Designing a nanobody against a bacterial MoaD/ThiS family protein

The nanobody covers a surface of its target, a bacterial MoaD/ThiS family protein, where helices meet loops. The helices offer a tyrosine among mostly small or nonpolar side chains, while the loops carry histidines and charged residues.

The target sequence is: MDPGTHITVQVPGPLRAYCAGARELSVSAANVQAALLDLERRYPTLYAGVCHETGAVRRHINLFVNSNNVRDLQGVDTPLAPGDVLIILPSVSGG

The starting nanobody is: QVQLVESGGGLVQPGRSLRLSCAASGYTLSDEAVAWYRQAPGKQRELVASITSRGLTQYADSVKGRFTISRDNGKNTVYLQMNSLKPEDTAVYYCNVVMYEYWGQGTQVTVSS

Predicted complex (target, then binder):
């Protein structure tokens, strides 16, 4: 892991209450899994809205790295480069 | 269908205690983070406390040291112990599964002389 890899996490509205209202968080992480573990340490309830306690991403949550869904990449092993944006997006409720 | 039922509210004097319950049916809470919110008339709903499936808790600054959230997975229930109640705590209290849109009708808490 390269602890100097700084990326931005964009937090969806429903989760912002769990990180003091922040829309974005600065995270140092070399891959998506490391970014999620950093969130678990700092904001455990935010993390719980994204992942099960097993570490698996919840079915109704989409994670994007620079516009690509991680399901189309390496999942939580997807590498992150400096300046990357990790976007957390819930599935839209059906209407 | 998932239902969340809040209970335990009431009218109490300042300084007293209440314990709220959030019981779920049609859904197992044991893998979920659950939060308590409150909404006073004319105000936005605000986060009060949350608890993860591992038992990690967070609290709003206005309730730290007075409120305690807990869970009993065997009863599929989450609790909010509210001590040292103040008139400012008057609101309808709701529980919610984090990131889901499952809301109940809430339970009224009124703290008044």
């Amino acid at each position: 892991m390269d602890p100097g890899t700084h990326i931005t996490v964009q937090v969806p509205g429903p989760l912002r209450a769990y990180c003091a209202g922040a829309r974005e968080l600065s995270v140092s992480a070399a891959n998506v899994q490391a970014a999620l573990l950093d969130l678990e340490r700092r904001y455990p309830t935010l993390y719980a809205g994204v992942c099960h306690e097993t570490g698996a991403v919840r079915r109704h949550i989409n994670l994007f790295v620079n516009s690509n869904n991680v399901r189309d990449l390496q999942g939580v092993d997807t590498p992150l480069a400096p300046g990357d944006v990790l976007i957390i997006l819930p599935s839209v409720s059906g209407g | 269908q998932v239902q969340l039922v809040e209970s335990g509210g009431g009218l109490v004097q300042p300084g007293r205690s209440l314990r709220l319950s959030c019981a779920a049916s049609g859904y197992t809470l044991s893998d979920e983070a659950v939060a308590w919110y409150r909404q006073a008339p004319g105000k936005q709903r605000e986060l009060v406390a949350s608890i993860t499936s591992r038992g990690l808790t967070q609290y709003a600054d206005s309730v730290k040291g007075r409120f305690t959230i807990s869970r009993d997975n065997g009863k599929n229930t989450v609790y909010l112990q509210m001590n040292s109640l103040k008139p400012e705590d008057t609101a309808v209290y709701y529980c919610n599964v984090v990131m889901y849109e499952y809301w109940g009708q809430g339970t009224q808490v009124t703290v008044s002389s």

All structures and outcomes here are predictions, with no experimental measurements behind them. Residues are numbered sequentially along each chain, not by an antibody scheme. Each design makes one mutation in the baseline, the best binder so far.

1. Could A to V at position 33, in CDR1, boost affinity? No, it likely reduces it. The binder's A33 only grazes target T45 and A48, and valine yields no reliable model of the complex, perhaps for lack of room.

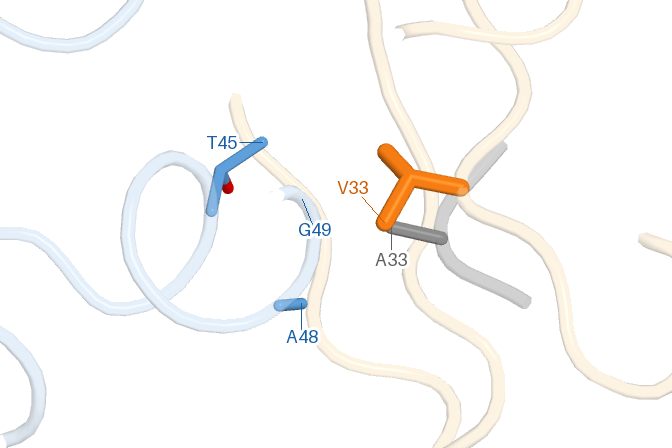
A to V at position 33 near target T45, A48 and G49, with the old side chain gray, the new one orange and target residues blue. Here and below, any dashes link polar atoms that lie close in one sampled model; a bond that most other predictions lack is treated as absent in the text.

2. What would you expect from A to I at position 33? Probably weaker binding. Isoleucine adds bulk beside target T45 and A48, and the binder's placement becomes uncertain, again suggesting a tight space.

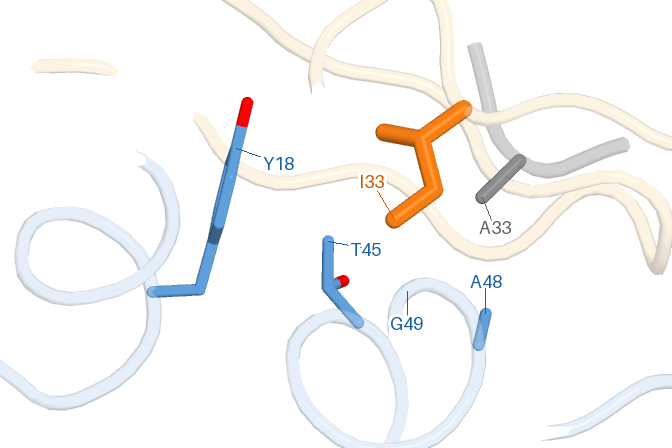
A to I at position 33, with target Y18, T45, A48 and G49.

3. Would D to N at position 31, in CDR1, hurt the binder's grip? No, predicted binding holds about steady, and the baseline stays. Aspartate hydrogen-bonds to target H52 and, through its backbone, R58, but lies near the negative E53. Neutral asparagine only brushes E53, and contacts shift elsewhere. Relief from repulsion may offset the lost bonds.

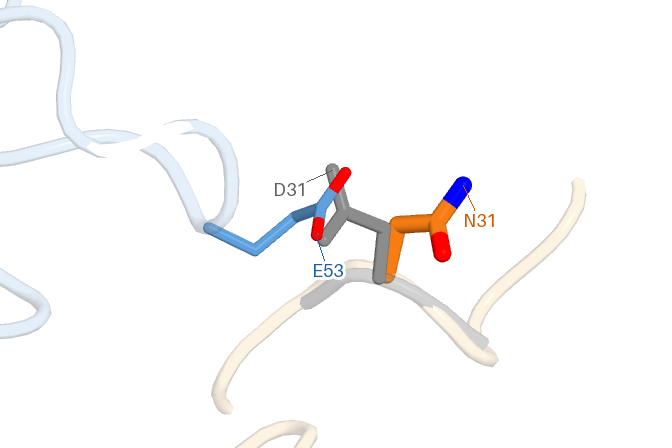
D to N at position 31 near target E53, with the old binder overlaid on the new pose.

4. Could Y to R at position 100, in CDR3, strengthen binding? Yes, it likely does, and R100 enters the baseline. Both side chains rest against target H60, but now the backbone of binder M99 also hydrogen-bonds to that histidine. Flexible arginine may let the loop settle more favorably.

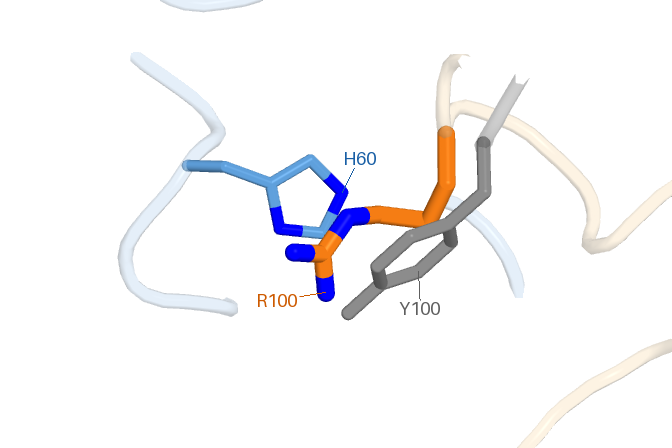
Y to R at position 100, beside target H60.

5. What should R to V at position 100 do to binding, if anything? Probably weaken it greatly. No dependable pose emerges; short, branched valine may be unable to lie against target H60 as arginine and tyrosine do.

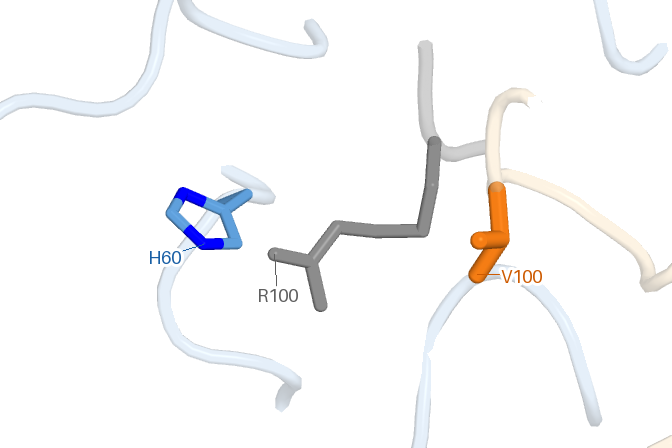
R to V at position 100, beside target H60.

6. Would S to T at position 53, in CDR2, loosen the binder's hold? Yes, predicted binding falls sharply. Serine hydrogen-bonds to target E53. Threonine keeps the hydroxyl yet gives no trustworthy complex, so its extra methyl group may fit poorly.

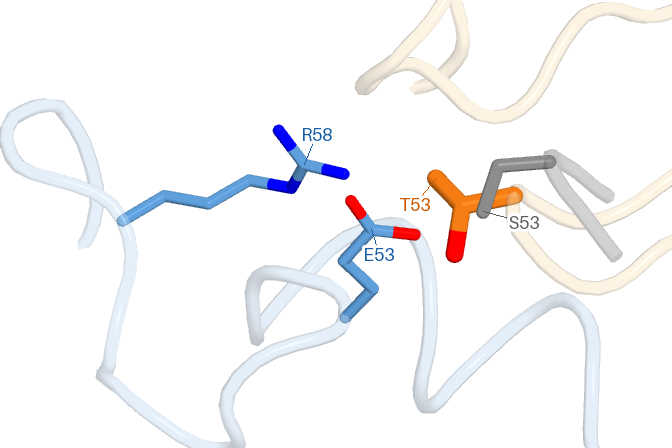
S to T at position 53, with target E53 and R58.

7. Could S to F at position 50, in CDR2, raise affinity? No, it likely lowers it greatly. Serine sits against target Y18 and T45 and hydrogen-bonds to the latter. Phenylalanine leaves the pose unresolved; its ring cannot make that bond and may crowd the helices.

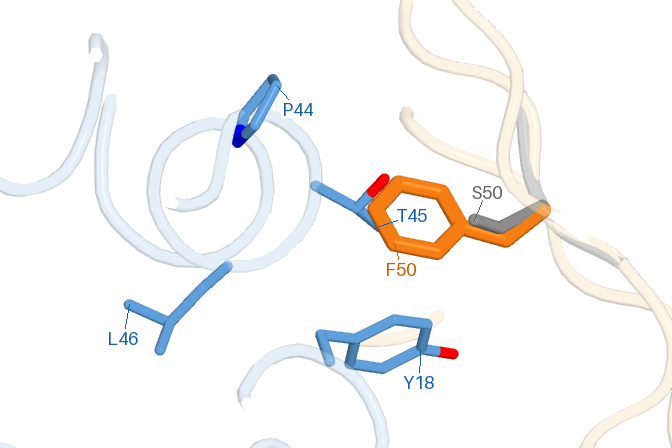
S to F at position 50, overlaid on the earlier pose, with target Y18, P44, T45 and L46.

8. How would you expect R to W at position 100 to affect binding? It probably becomes much weaker. Arginine's contact with target H60 gives way to an uncertain pose. Since tyrosine is tolerated, the trouble may be tryptophan's larger, rigid ring system.

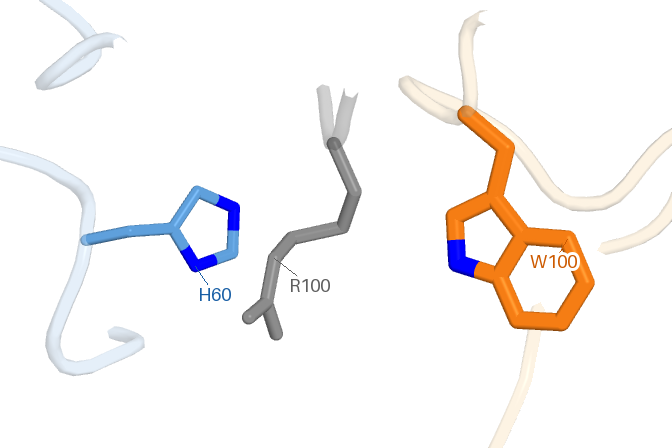
R to W at position 100, beside target H60.

9. Would D to S at position 31 hurt binding? Yes, it is predicted to. Serine keeps the backbone bond to target R58 but loses aspartate's hydrogen bonds to H52 and the E53 backbone, perhaps through shorter reach. Binder M99 also loses its bond to target H60.

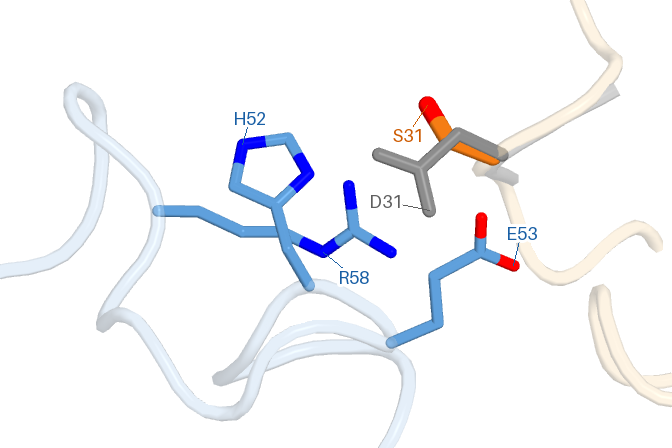
D to S at position 31, with target H52, E53 and R58.

10. Could E to Y at position 32, in CDR1, improve binding? No, it likely weakens it. Glutamate forms a salt bridge with target R58, whereas uncharged tyrosine merely leans on it, apparently a poor exchange. The bond from binder M99 to target H60 also disappears.

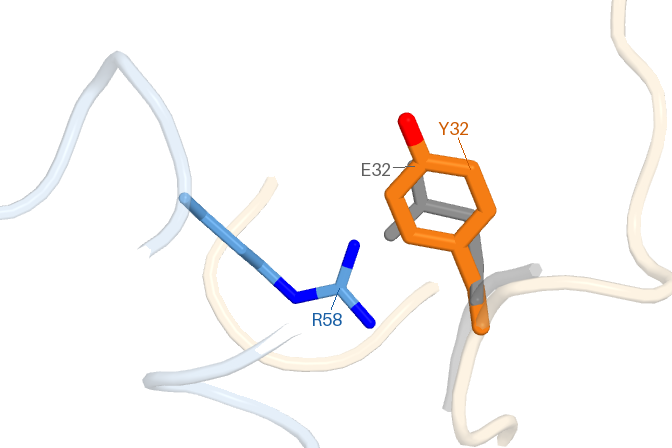
E to Y at position 32, beside target R58.

11. What would you expect from S to H at position 53? Probably stronger binding, and the baseline takes up this mutation. In place of serine's hydrogen bond to target E53, histidine nestles against target A48, H52 and E53 and bonds to the C51 backbone. Unlike threonine, it carries its bulk away from its own backbone, which may explain the fit.

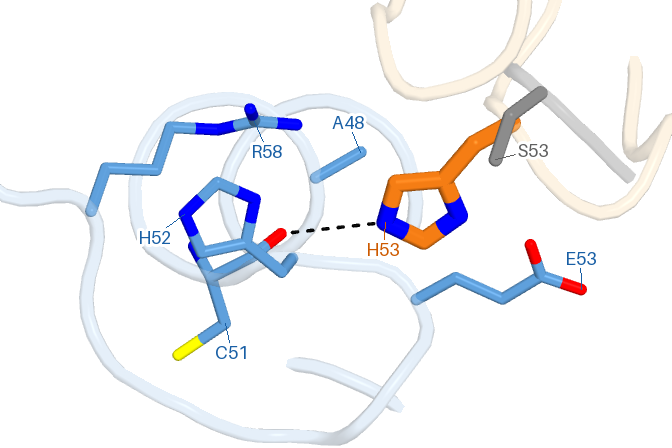
S to H at position 53, with target A48, C51, H52, E53 and R58.

12. Would M to Y at position 99, in CDR3, weaken the grip? Yes, modelled binding drops. Methionine touches target L15, G49 and P90. Tyrosine gives up P90 and adds P12, P14 and I61, so the contacts alone do not explain the loss.

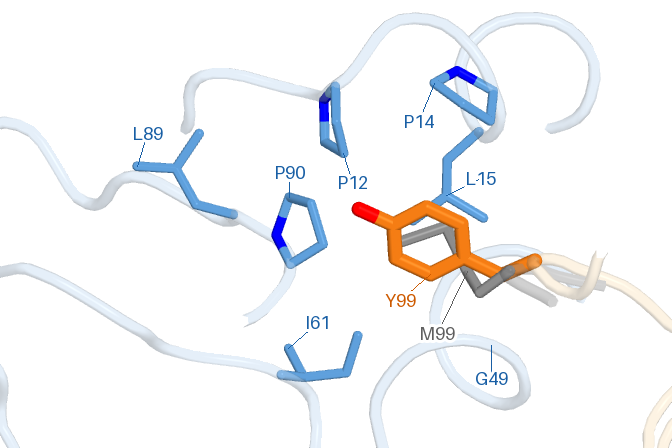
M to Y at position 99, with target P12, P14, L15, G49, I61 and P90.

13. Could A to Y at position 33 boost affinity? No, it likely cuts it severely. With a large ring replacing the methyl beside target T45 and A48, the binder cannot be placed reliably. Crowding would account for valine, isoleucine and tyrosine alike.

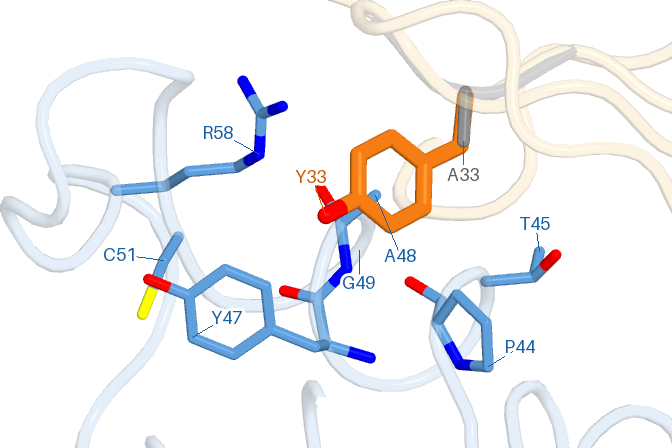
A to Y at position 33, overlaid on the earlier pose, near target T45, Y47, A48 and G49.

14. What might D to R at position 31 do to binding? Probably weaken it. Arginine removes the repulsion with target E53 and lies against it, but forfeits the hydrogen bonds to H52 and the E53 backbone. Binder R54 loses its bond to that backbone too. An opposite charge seems insufficient compensation.

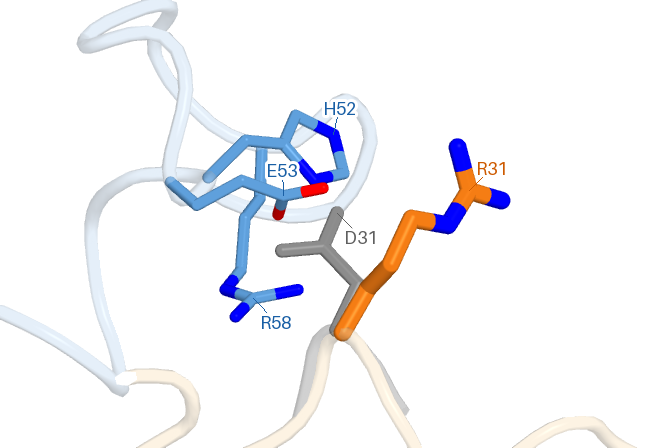
D to R at position 31, with target H52, E53 and R58.

15. Would M to S at position 99 hurt the binder's hold? No, it is predicted to improve it, and S99 joins the baseline. Serine leaves target L15 and P90, keeps G49, touches R58 and restores the backbone bond to H60, absent from the preceding baseline. Binder V98 now meets target T45, and binder E101 meets target P14. A small residue may let CDR3 seat more closely.

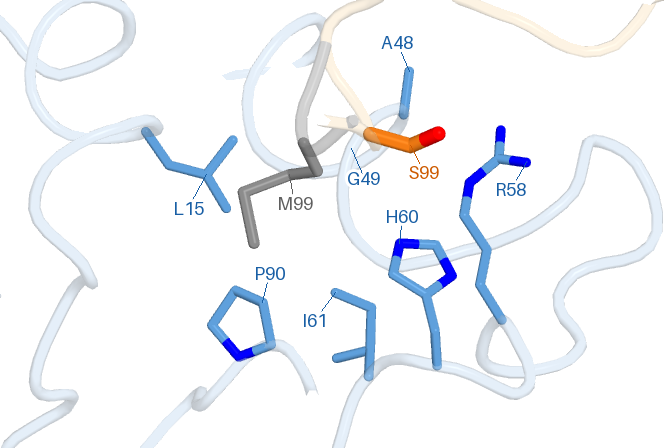
M to S at position 99, with target L15, G49, R58, H60 and P90.

16. Could V to I at position 98, in CDR3, tighten binding? No, it likely loosens it. Valine contacts target Y18 and T45; isoleucine keeps only Y18. Binder A35 and L47 also lose touch with target Y18 and A17, respectively, as though the extra carbon props the surfaces apart.

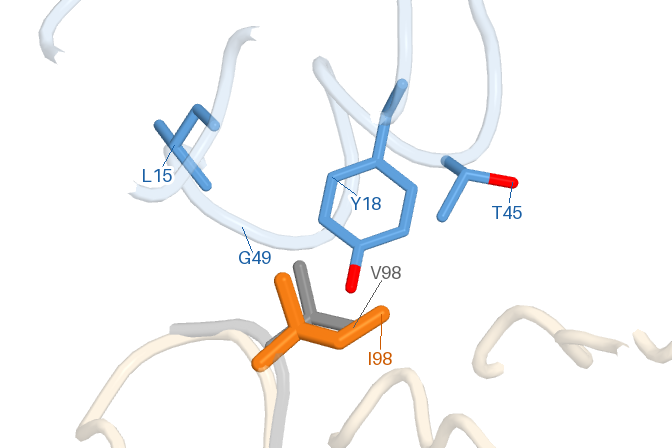
V to I at position 98, with target L15, Y18, T45 and G49.

17. What would you expect from D to V at position 31? Probably far weaker binding. Nonpolar valine touches target E53 but makes none of aspartate's hydrogen bonds. The disruption spreads to CDR2: binder H53 loses target A48 and C51, and binder R54 loses its salt bridge with target E40.

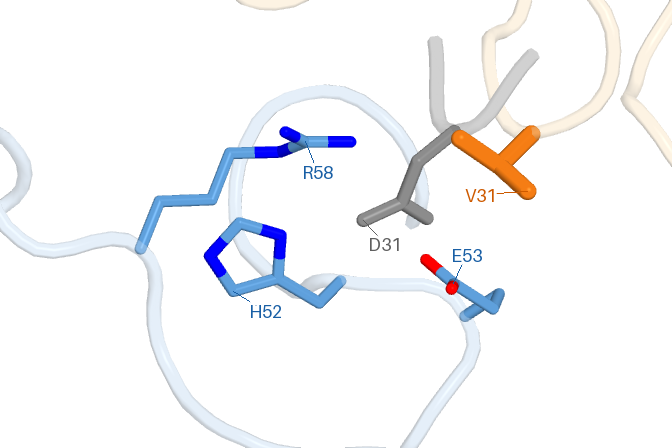
D to V at position 31, with target H52, E53 and R58.

18. Would E to D at position 32 hurt the grip? Yes, predicted binding weakens. The shorter aspartate retains the salt bridge to target R58, and binder D31 gains one to the same arginine, so the contacts offer no clear explanation.

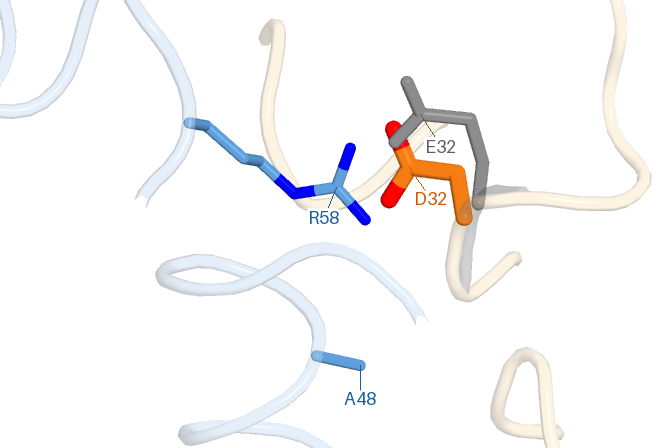
E to D at position 32, with target A48 and R58.

The best design carries Y to R at position 100, S to H at position 53 and M to S at position 99. Its interface is modelled with confidence, and it is predicted to bind far better than the starting nanobody.

Its sequence is: QVQLVESGGGLVQPGRSLRLSCAASGYTLSDEAVAWYRQAPGKQRELVASITHRGLTQYADSVKGRFTISRDNGKNTVYLQMNSLKPEDTAVYYCNVVSREYWGQGTQVTVSS

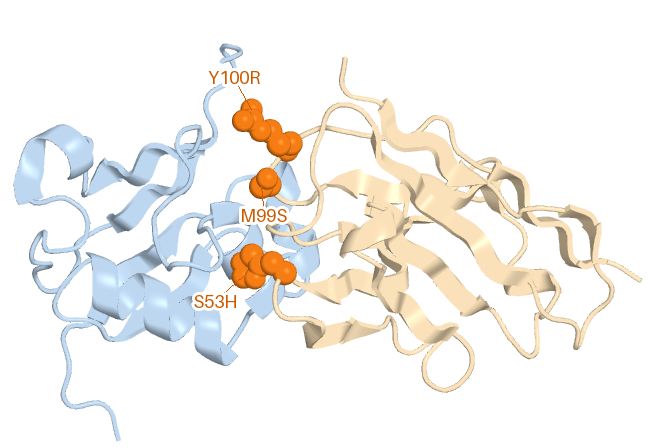
The final complex, with the target pale blue, the binder pale orange and the mutated side chains as orange spheres.

Against the target's loops, the predictions favor polar binder residues of particular shapes: glutamate at 32 for target R58, histidine at 53 for the target C51 backbone, and arginine at 100 beside target H60. At 31 they favor aspartate, which bonds to target H52, although asparagine does about as well in the starting binder.

Against the helices, they favor compact binder residues: alanine at 33, serine at 50 and 99, and valine at 98. Binder Y37, R54 and Q58 add polar links to target Y18, E40 and T45, respectively, though no design tests them.

The predictions argue against added bulk at 33, 50, 98 and 99, against branching next to the backbone at 31, 53 and 100, and against tryptophan at 100. Even conservative swaps, such as S to T at 53 or E to D at 32, can cost predicted affinity on this surface.